Target, ThiS from a Hydrogenedentes bacterium: MMTESITIIVNGESKTLAPETTLSMLLDDLGIDQQTTVALRNEEIVERAAFAQTKLEQGDTLELVAFVRGG
Starting binder, a nanobody (VHH): QVQLQESGGGSVQAGGSLRLSCVASGSISSILATDWYRQAPGKQRELVAGIFSTGITYYGDFVKGRFTISRDNAKNTVYLQMDSLKPEDTAVYYCAAVSKTTVAPHNIYWGHGTQVTVSS

Computed backbone of the complex, before any changes:
């Protein structure tokens, strides 16, 4: 028991995650296609190229919007 | 339930401008973001622009610099200002509202669309 979880808000709801969880890992867990997602972390856009390097932190607020590609 | 009504479409010559409007009604407090999409016949639907409820905006790669999204909260209206229009911008433009959900993917409500035709 050496690792504590973090708590973030995703689209207005609390979610508990393992420490060191990246935005890319979260999207994979949610089953979301990262190429069709716009992510706002703490009121700043996260570029898709940075999803894998963006470590989520306790108290982060995420707004995730999936968009349709290719219709 | 969220209902969306687009307006402002029409015909314009290349180089012209149009402003599209999307009025939201119903359970509008649940809206996380409002987007504009477009779809030409035989083509894939594509994101044009979006605006979060916080006011933060984002744009599709192909329309950068020519289109501006904005919001008037008092009127529950999101606008798409389209300048320097080209024939390839001809499409049906759809407003979409993304509402909060406990799980992604989220609920998306679509308008009926408004036609934009740009002639050379």
């Amino acid at each position: 028991m050496m690792t504590e979880s973090i708590t973030i808000i995703v689209n207005g709801e609390s979610k508990t995650l393992a420490p060191e969880t990246t935005l890319s890992m979260l999207l994979d867990d949610l089953g979301i296609d990262q190429q069709t997602t716009v992510a706002l972390r703490n009121e700043e856009i996260v570029e898709r190229a940075a999803f894998a390097q963006t470590k989520l932190e306790q108290g982060d607020t995420l707004e995730l919007v999936a968009f349709v590609r290719g219709g | 339930q969220v209902q969306l009504q687009e307006s402002g479409g029409g015909s314009v010559q290349a180089g012209g401008s149009l402003r599209l409007s999307c009025v939201a009604s119903g359970s509008i407090s649940s809206i996380l973001a409002t987007d504009w999409y477009r779809q030409a016949p035989g083509k894939q639907r594509e994101l044009v622009a979006g605006i979060f409820s916080t006011g933060i905006t984002y744009y599709g790669d192909f329309v950068k610099g020519r289109f501006t999204i904005s919001r008037d909260n008092a009127k529950n209206t999101v606008y798409l200002q389209m300048d320097s229009l080209k024939p390839e911008d001809t499409a049906v433009y759809y407003c979409a509202a993304v509402s909060k959900t406990t799980v992604a993917p989220h609920n998306i409500y679509w308008g009926h669309g408004t036609q934009v035709t740009v002639s050379s």

ThiS is a small sulfur carrier protein with a ubiquitin-like fold that works in thiamin synthesis through its C-terminal G-G. Binder residues are numbered sequentially along the chain shown, not by an antibody scheme. Every structure and every binding outcome on this page comes from computational prediction, not from an experiment.

The site is a largely nonpolar patch on the target's strands, built from V38, L40, I45, V65 and F67, with the acidic E63 among them. Loop residues N11 and G12 lie at one side, E43 at another, and the tail V68 to G71 runs past the edge. In the starting model, three binder side chains cover most of the patch. F52 in CDR2 reaches V38, L40, E63 and V65; I56, also in CDR2, sits on L40 and I45; and L32 in CDR1 touches N11, E63 and V65. Y58 adds contact with V38. The framework handles the tail: Y37 packs on F67 and V68 and hydrogen-bonds to the backbone of V68, L47 packs on F67, Q44 lies against G70, and R45 pairs backbone to backbone with G70. The parent is always the best design so far, and at the outset it is the starting binder.

Trial 1 makes the edits F52L in CDR2 and I108V in CDR3. Predicted binding is reduced, so the parent stays. F52 spans four target residues in the parent, while I108 only grazes A66. The model gives no reliable placement for the edited pair, so the new contacts are unknown. A likely reason is that leucine, lacking the aromatic ring, covers less of the patch, though the two edits are not separated.

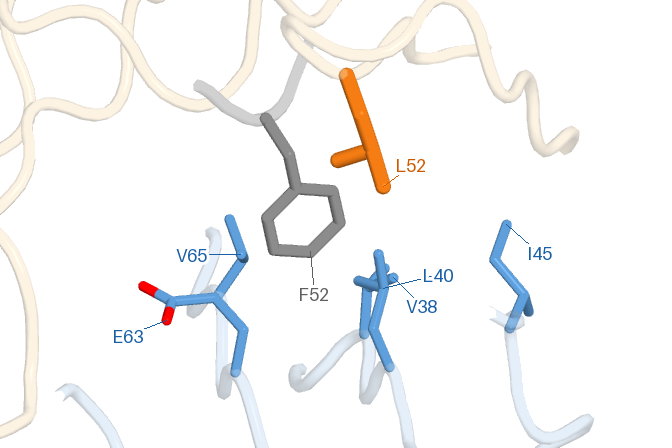
Close-up of F52L, old side chain gray and new one orange, with target residues V38, L40, I45, E63 and V65 in blue. Dashes in these pictures mark polar contacts in a single prediction; the text follows the consensus of the predictions, so the two can differ.

Trial 2 pairs I56R with Y58F, both in CDR2. The combination is computed to be unfavorable, and neither edit is kept. In the parent, I56 rests on L40 and I45, and Y58 on V38. How the new side chains would sit is not predicted with confidence. Arginine brings a positive charge to a spot lined by two nonpolar side chains, which probably costs binding; Y58F is a much milder change, but the trial cannot clear it.

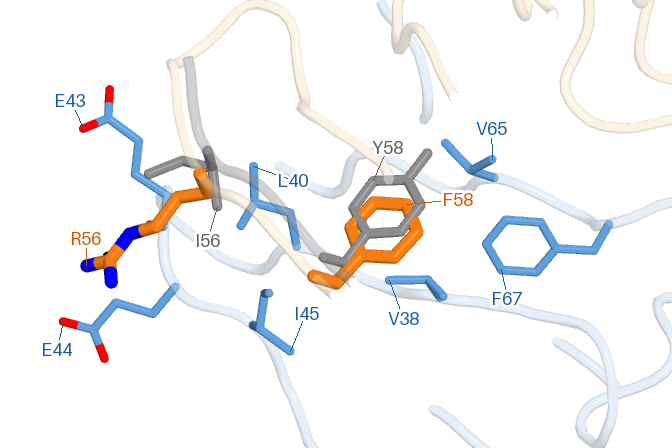
Close-up of I56R and Y58F near target residues V38, L40, I45, V65 and F67.

Trial 3 combines F52W in CDR2 with T102E and H106V in CDR3. Computed binding goes down, and the parent is retained. Besides the broad contact made by F52, the parent has T102 lightly touching E13 and H106 brushing N11, L64, V65 and A66. The edited interface is not resolved well enough to describe. One plausible cost is T102E, which sets a negative charge near the target's own acidic E13, but the larger ring at 52 and the loss of H106 are equally open to blame.

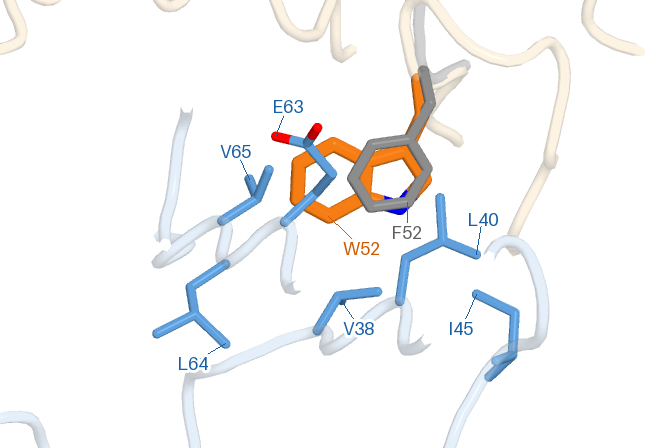
Close-up of F52W, with the variant laid onto the earlier design's pose, near target residues V38, L40, I45, E63 and V65.

Trial 4 edits L32T in CDR1 and Y58D in CDR2. Predicted affinity is lower, and the parent does not change. L32 contacts N11, E63 and V65, and Y58 lies on V38. No trustworthy pose comes back for the variant. Y58D swaps an aromatic ring for a charged group beside a valine, a poor match in polarity that may explain the drop, with any share from L32T unknown.

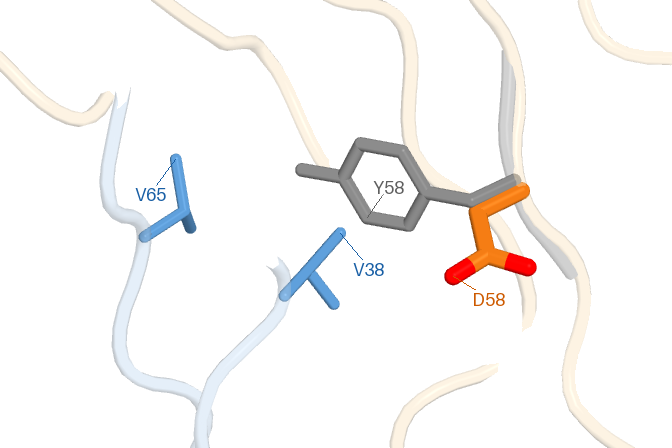
Close-up of Y58D, with the variant laid onto the earlier design's pose, near target residues V38 and V65.

Trial 5 stays within CDR1, with L32I and A33W. The pair is computed to be unfavorable and is not carried forward. A33 is a small residue that makes slight contact with V65, next to the fuller contacts of L32. The model does not settle on a position for either replacement. Tryptophan is far bulkier than alanine, so crowding near V65 is a reasonable suspicion, but L32I changes at the same time.

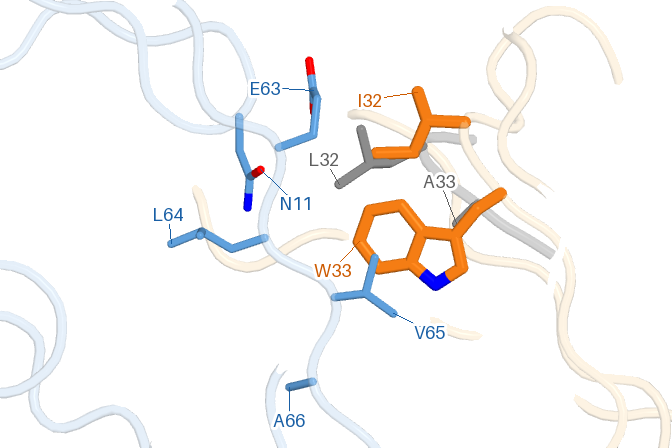
Close-up of L32I and A33W near target residues N11, E63, L64, V65 and A66.

Trial 6 brings together L32I in CDR1, Y58V in CDR2 and T101L in CDR3. Predicted binding is reduced, leaving the parent in place. T101 makes only light contact with E13, whereas L32 and Y58 both pack on the patch. The variant's contacts cannot be read with any confidence. Valine lacks the ring that Y58 lays on V38, which may be part of the loss; three edits at once allow no firmer statement.

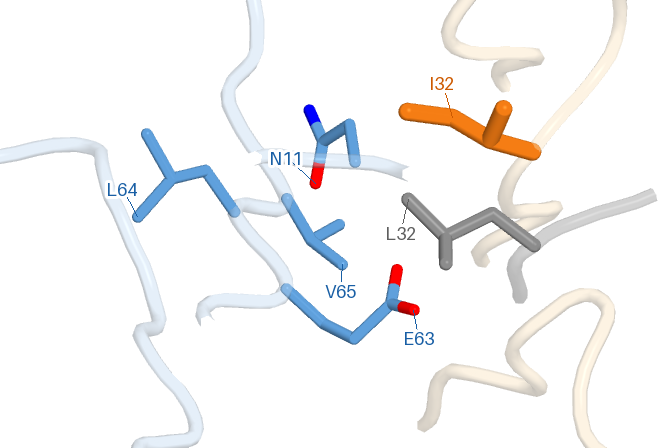
Close-up of L32I near target residues N11, E63, L64 and V65.

Trial 7 tests I56M in CDR2 together with H106T in CDR3. Predicted binding is essentially unchanged, and the parent is kept. M56 packs on L40 and I45 just as I56 does, in keeping with one nonpolar side chain replacing another. T106 keeps only its light touch on A66 and gives up those on N11, L64 and V65, with no visible penalty for the pair.

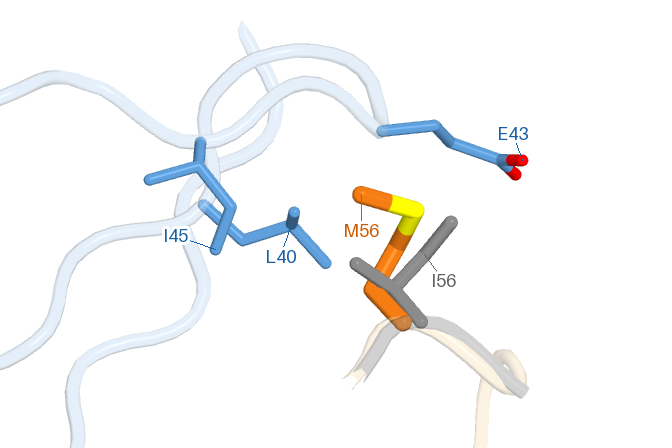
Close-up of I56M near target residues L40, E43 and I45.

Trial 8 changes three nonpolar contact residues together: L32I, F52L and I56L. Computed binding goes down, and none of the edits is adopted. All three sites pack on the target in the parent, and between them they cover most of the patch. The new arrangement is too uncertain to interpret. Every replacement is still nonpolar, so polarity is not the problem; the loss of the ring at 52 is one candidate, but the trial does not single it out.

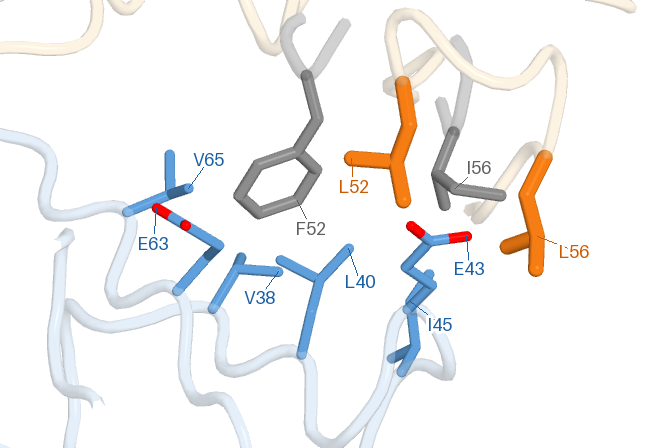
Close-up of F52L and I56L near target residues V38, L40, I45, E63 and V65.

Trial 9 makes a single edit in CDR3, H106F. Predicted affinity stays about level, so the parent remains. H106 has only light contacts, with N11, L64, V65 and A66. F106 packs properly on L64, V65 and A66, as a nonpolar ring might be expected to. Why this extra contact brings no predicted gain is not apparent from the model.

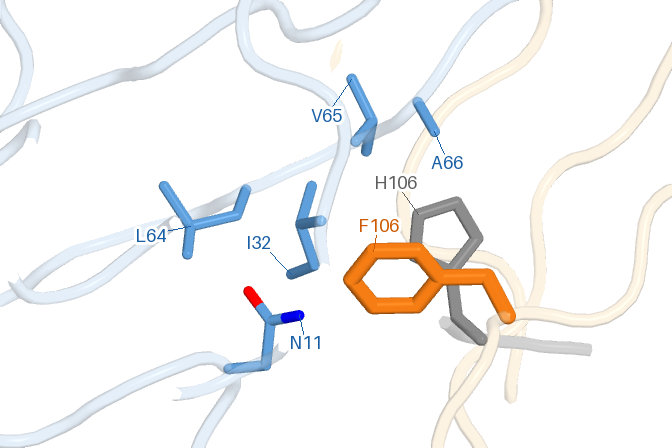
Close-up of H106F near target residues N11, I32, L64, V65 and A66.

Trial 10 combines D35E in CDR1, T54V in CDR2 and T102S in CDR3. Predicted binding is improved, and all three edits pass into the new parent. The contacts involved are light before and after. D35 touches V65, and E35 also touches A66 and F67; T54 touches L40, and V54 adds E43; T102 touches E13, and S102 adds N11. The extra carbon in glutamate may account for its longer reach, but the trial does not show which edit brings the improvement.

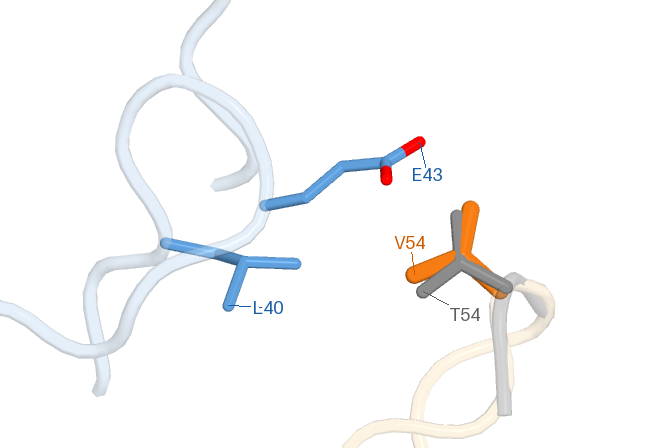
Close-up of T54V near target residues L40 and E43.

Trial 11 makes one edit to this parent, I56V in CDR2. It is computed to be favorable, and V56 is carried forward. Because the edit is alone, the gain belongs to it. Valine is slightly smaller than isoleucine and still packs on L40 and I45, so the listed contacts are the same and do not explain the improvement.

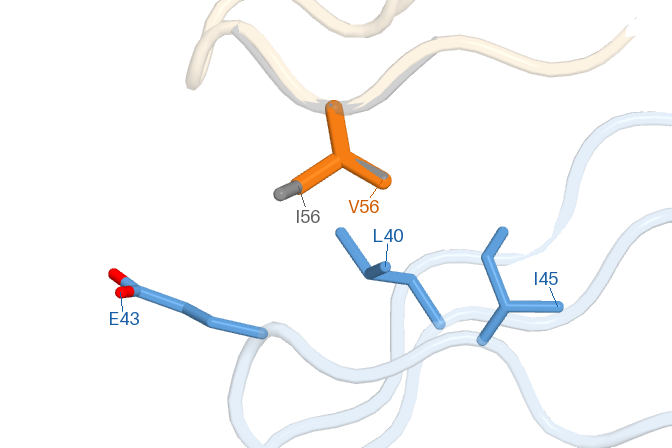
Close-up of I56V near target residues L40, E43 and I45.

Trial 12 edits F52I and V56I in CDR2, the second restoring the starting residue, plus V103Y in CDR3. Predicted binding is reduced by a wide margin, and the parent stands. In that parent, F52 covers V38, L40, E63 and V65, V56 holds L40 and I45, and V103 packs on V10 and L30. The variant has no dependable pose. Isoleucine cannot supply the ring of F52, a likely contributor, while the much larger side chain at 103 could also be at fault.

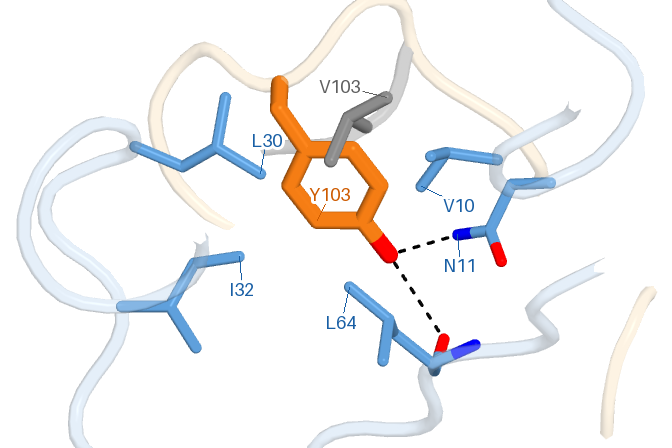
Close-up of V103Y near target residues V10, N11, L30, I32 and L64.

Trial 13 sets F52W in CDR2 beside V103R and A104L in CDR3. Predicted affinity is much lower, and no edit is kept. A104 is a small residue packed on I32, close to where V103 meets V10 and L30. Where the three new side chains go is left unresolved. V103R places a charge against nonpolar V10 and L30, which probably hurts, though the share due to each edit is unknown.

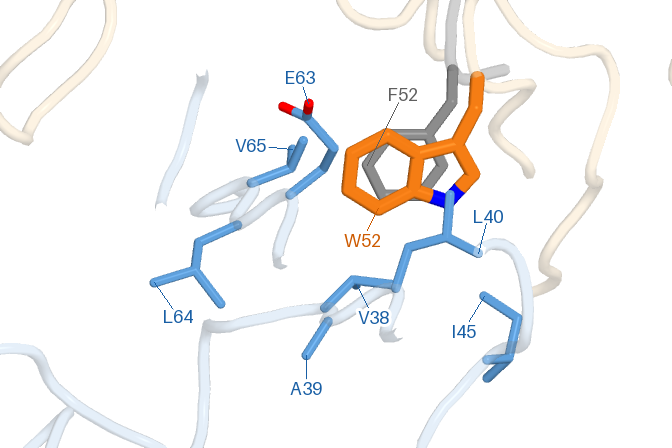
Close-up of F52W near target residues V38, L40, I45, E63 and V65.

Trial 14 makes two neighboring CDR2 edits, T57A and Y58F. Computed binding goes up, and both edits join the parent. A57 touches I45 as lightly as T57 does. F58 keeps the contact with V38 and gains V65, and a ring without a hydroxyl plausibly suits these two valines. Elsewhere A33 now packs on V65, E35 on F67 and F52 on I45, while L32 gives up E63. The two edits are not tested apart.

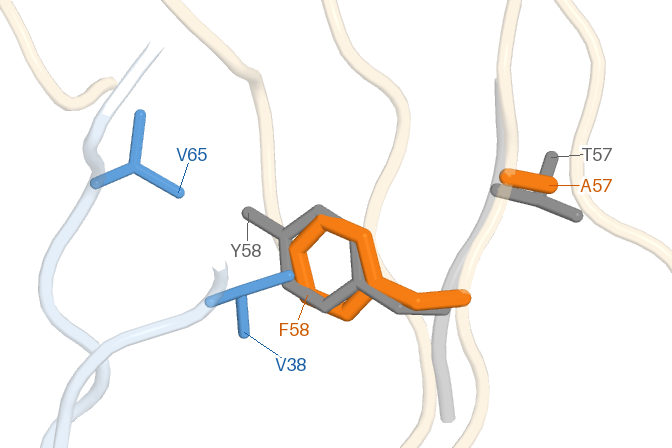
Close-up of T57A and Y58F near target residues V38 and V65.

Trial 15 is the single edit L32N in CDR1. Predicted binding is unchanged within the resolution of the ranking, and the parent keeps L32. In this parent L32 packs on N11 and V65. N32 still packs on V65, loses N11, and gains hydrogen bonds from its side chain to E63 and to the backbone of L64. The polar contacts seem to make up for the nonpolar contact given away.

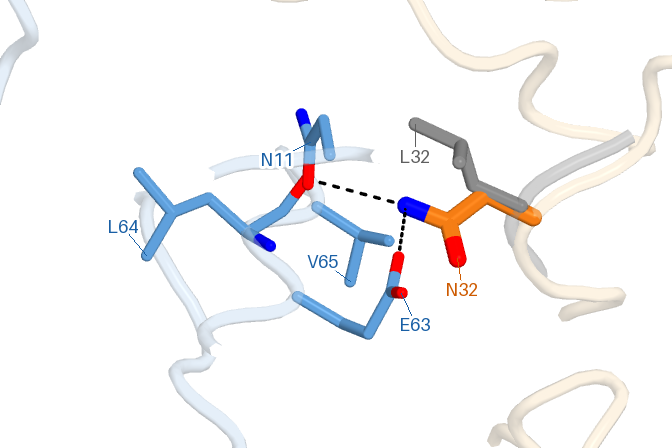
Close-up of L32N near target residues N11, E63, L64 and V65.

Trial 16 edits three CDR3 positions: S99L, T101G and I108L. The set is computed to be unfavorable, and the parent is unchanged. Neither S99 nor L99 has a lasting contact with the target. G101 forms a backbone-to-backbone hydrogen bond with N11, and the backbone of S102 adds another to N11. Against that, L32 trades V65 for E63, A33 loses V65, E35 loses F67, and the light touch of I108 on V68 disappears. The lost packing on V65 and F67 may outweigh the new hydrogen bonds.

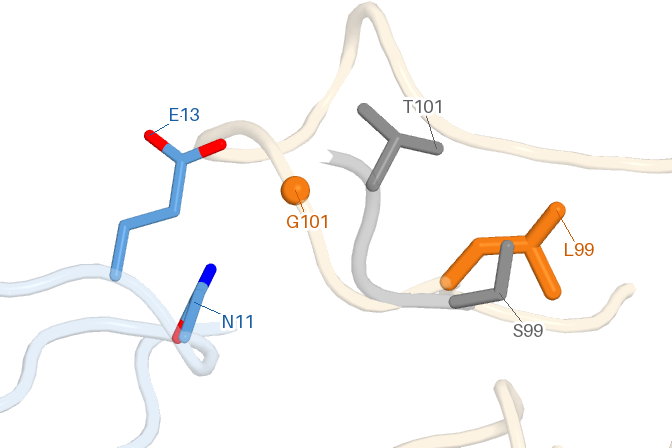
Close-up of S99L and T101G, with the old binder laid onto the new pose, near target residues N11 and E13.

Trial 17 keeps two of those edits, T101G and I108L, and leaves S99 alone. Predicted binding is again reduced, so the parent holds. G101 lightly touches N11 and E13, and L108 brushes V68 as I108 does. The losses lie elsewhere: A33 no longer packs on V65, F52 on I45, or W110 on V68. This weaker packing is the likely reason, and the drop does not depend on S99L, although T101G and I108L remain unseparated.

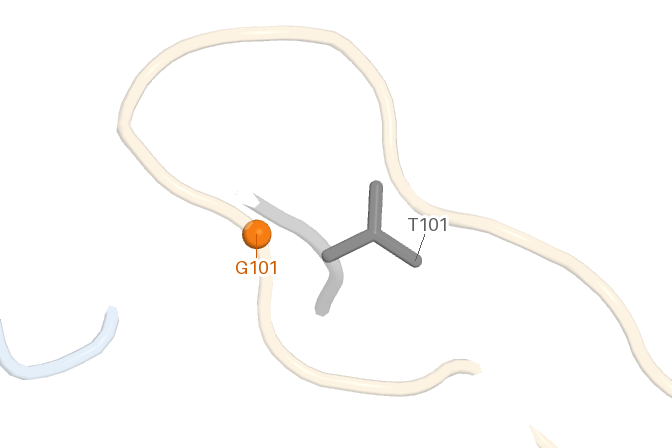
Close-up of T101G, with no target residue close enough to be drawn.

The best design overall is the parent set in trial 14. It carries D35E, T54V, I56V, T57A, Y58F and T102S, and its predicted binding is far better than that of the starting binder. Its modelled interface is held with moderate confidence.

Final design: QVQLQESGGGSVQAGGSLRLSCVASGSISSILATEWYRQAPGKQRELVAGIFSVGVAFYGDFVKGRFTISRDNAKNTVYLQMDSLKPEDTAVYYCAAVSKTSVAPHNIYWGHGTQVTVSS

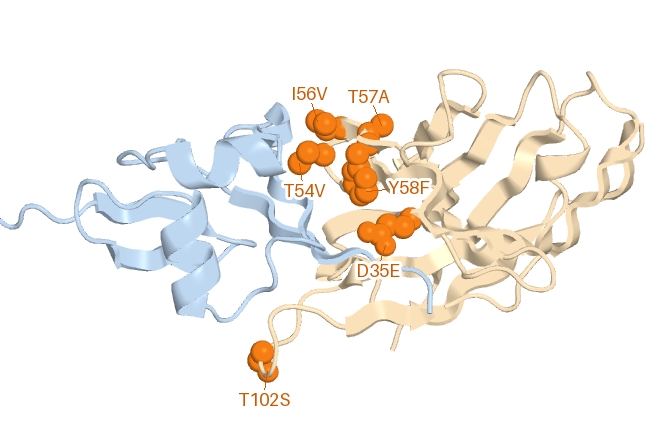
The whole final complex, target pale blue and binder pale orange, with the side chains that differ from the starting design shown as orange spheres.

What the predictions favor on this target is a nonpolar CDR2 laid over the strand patch, with the framework holding the tail. Position 52 wants phenylalanine, which in the final model reaches V38, L40, I45, E63 and V65. Leucine, isoleucine and tryptophan there all appear in weaker designs, though always alongside other edits. Position 56 wants a compact nonpolar side chain on L40 and I45: valine is the best supported, methionine is tolerated, and arginine is best avoided. Position 58 favors an aromatic ring over V38 and V65, with phenylalanine in the final design; aspartate and valine occur only in losing combinations.

In CDR1, position 32 is less strict than its contacts suggest. Asparagine matches leucine in predicted binding, while isoleucine and threonine appear only in losing sets. Position 33 is best kept small beside V65, since the one bulky replacement comes in a weaker pair. Glutamate at 35, packed on F67, belongs to a favorable set but has not been tested alone.

In CDR3, V98 packs on V65 and the side chain of K100 hydrogen-bonds to the backbone of N11; neither position has been varied. Position 106 is forgiving. Large or charged residues at 103, an acid at 102 near E13, and glycine at 101 together with leucine at 108 all coincide with losses and are poor first choices. Y37, Q44, R45, L47 and W110 meet F67 and the V68 to G71 tail. They are never edited, so keeping them rests on their modelled contacts alone.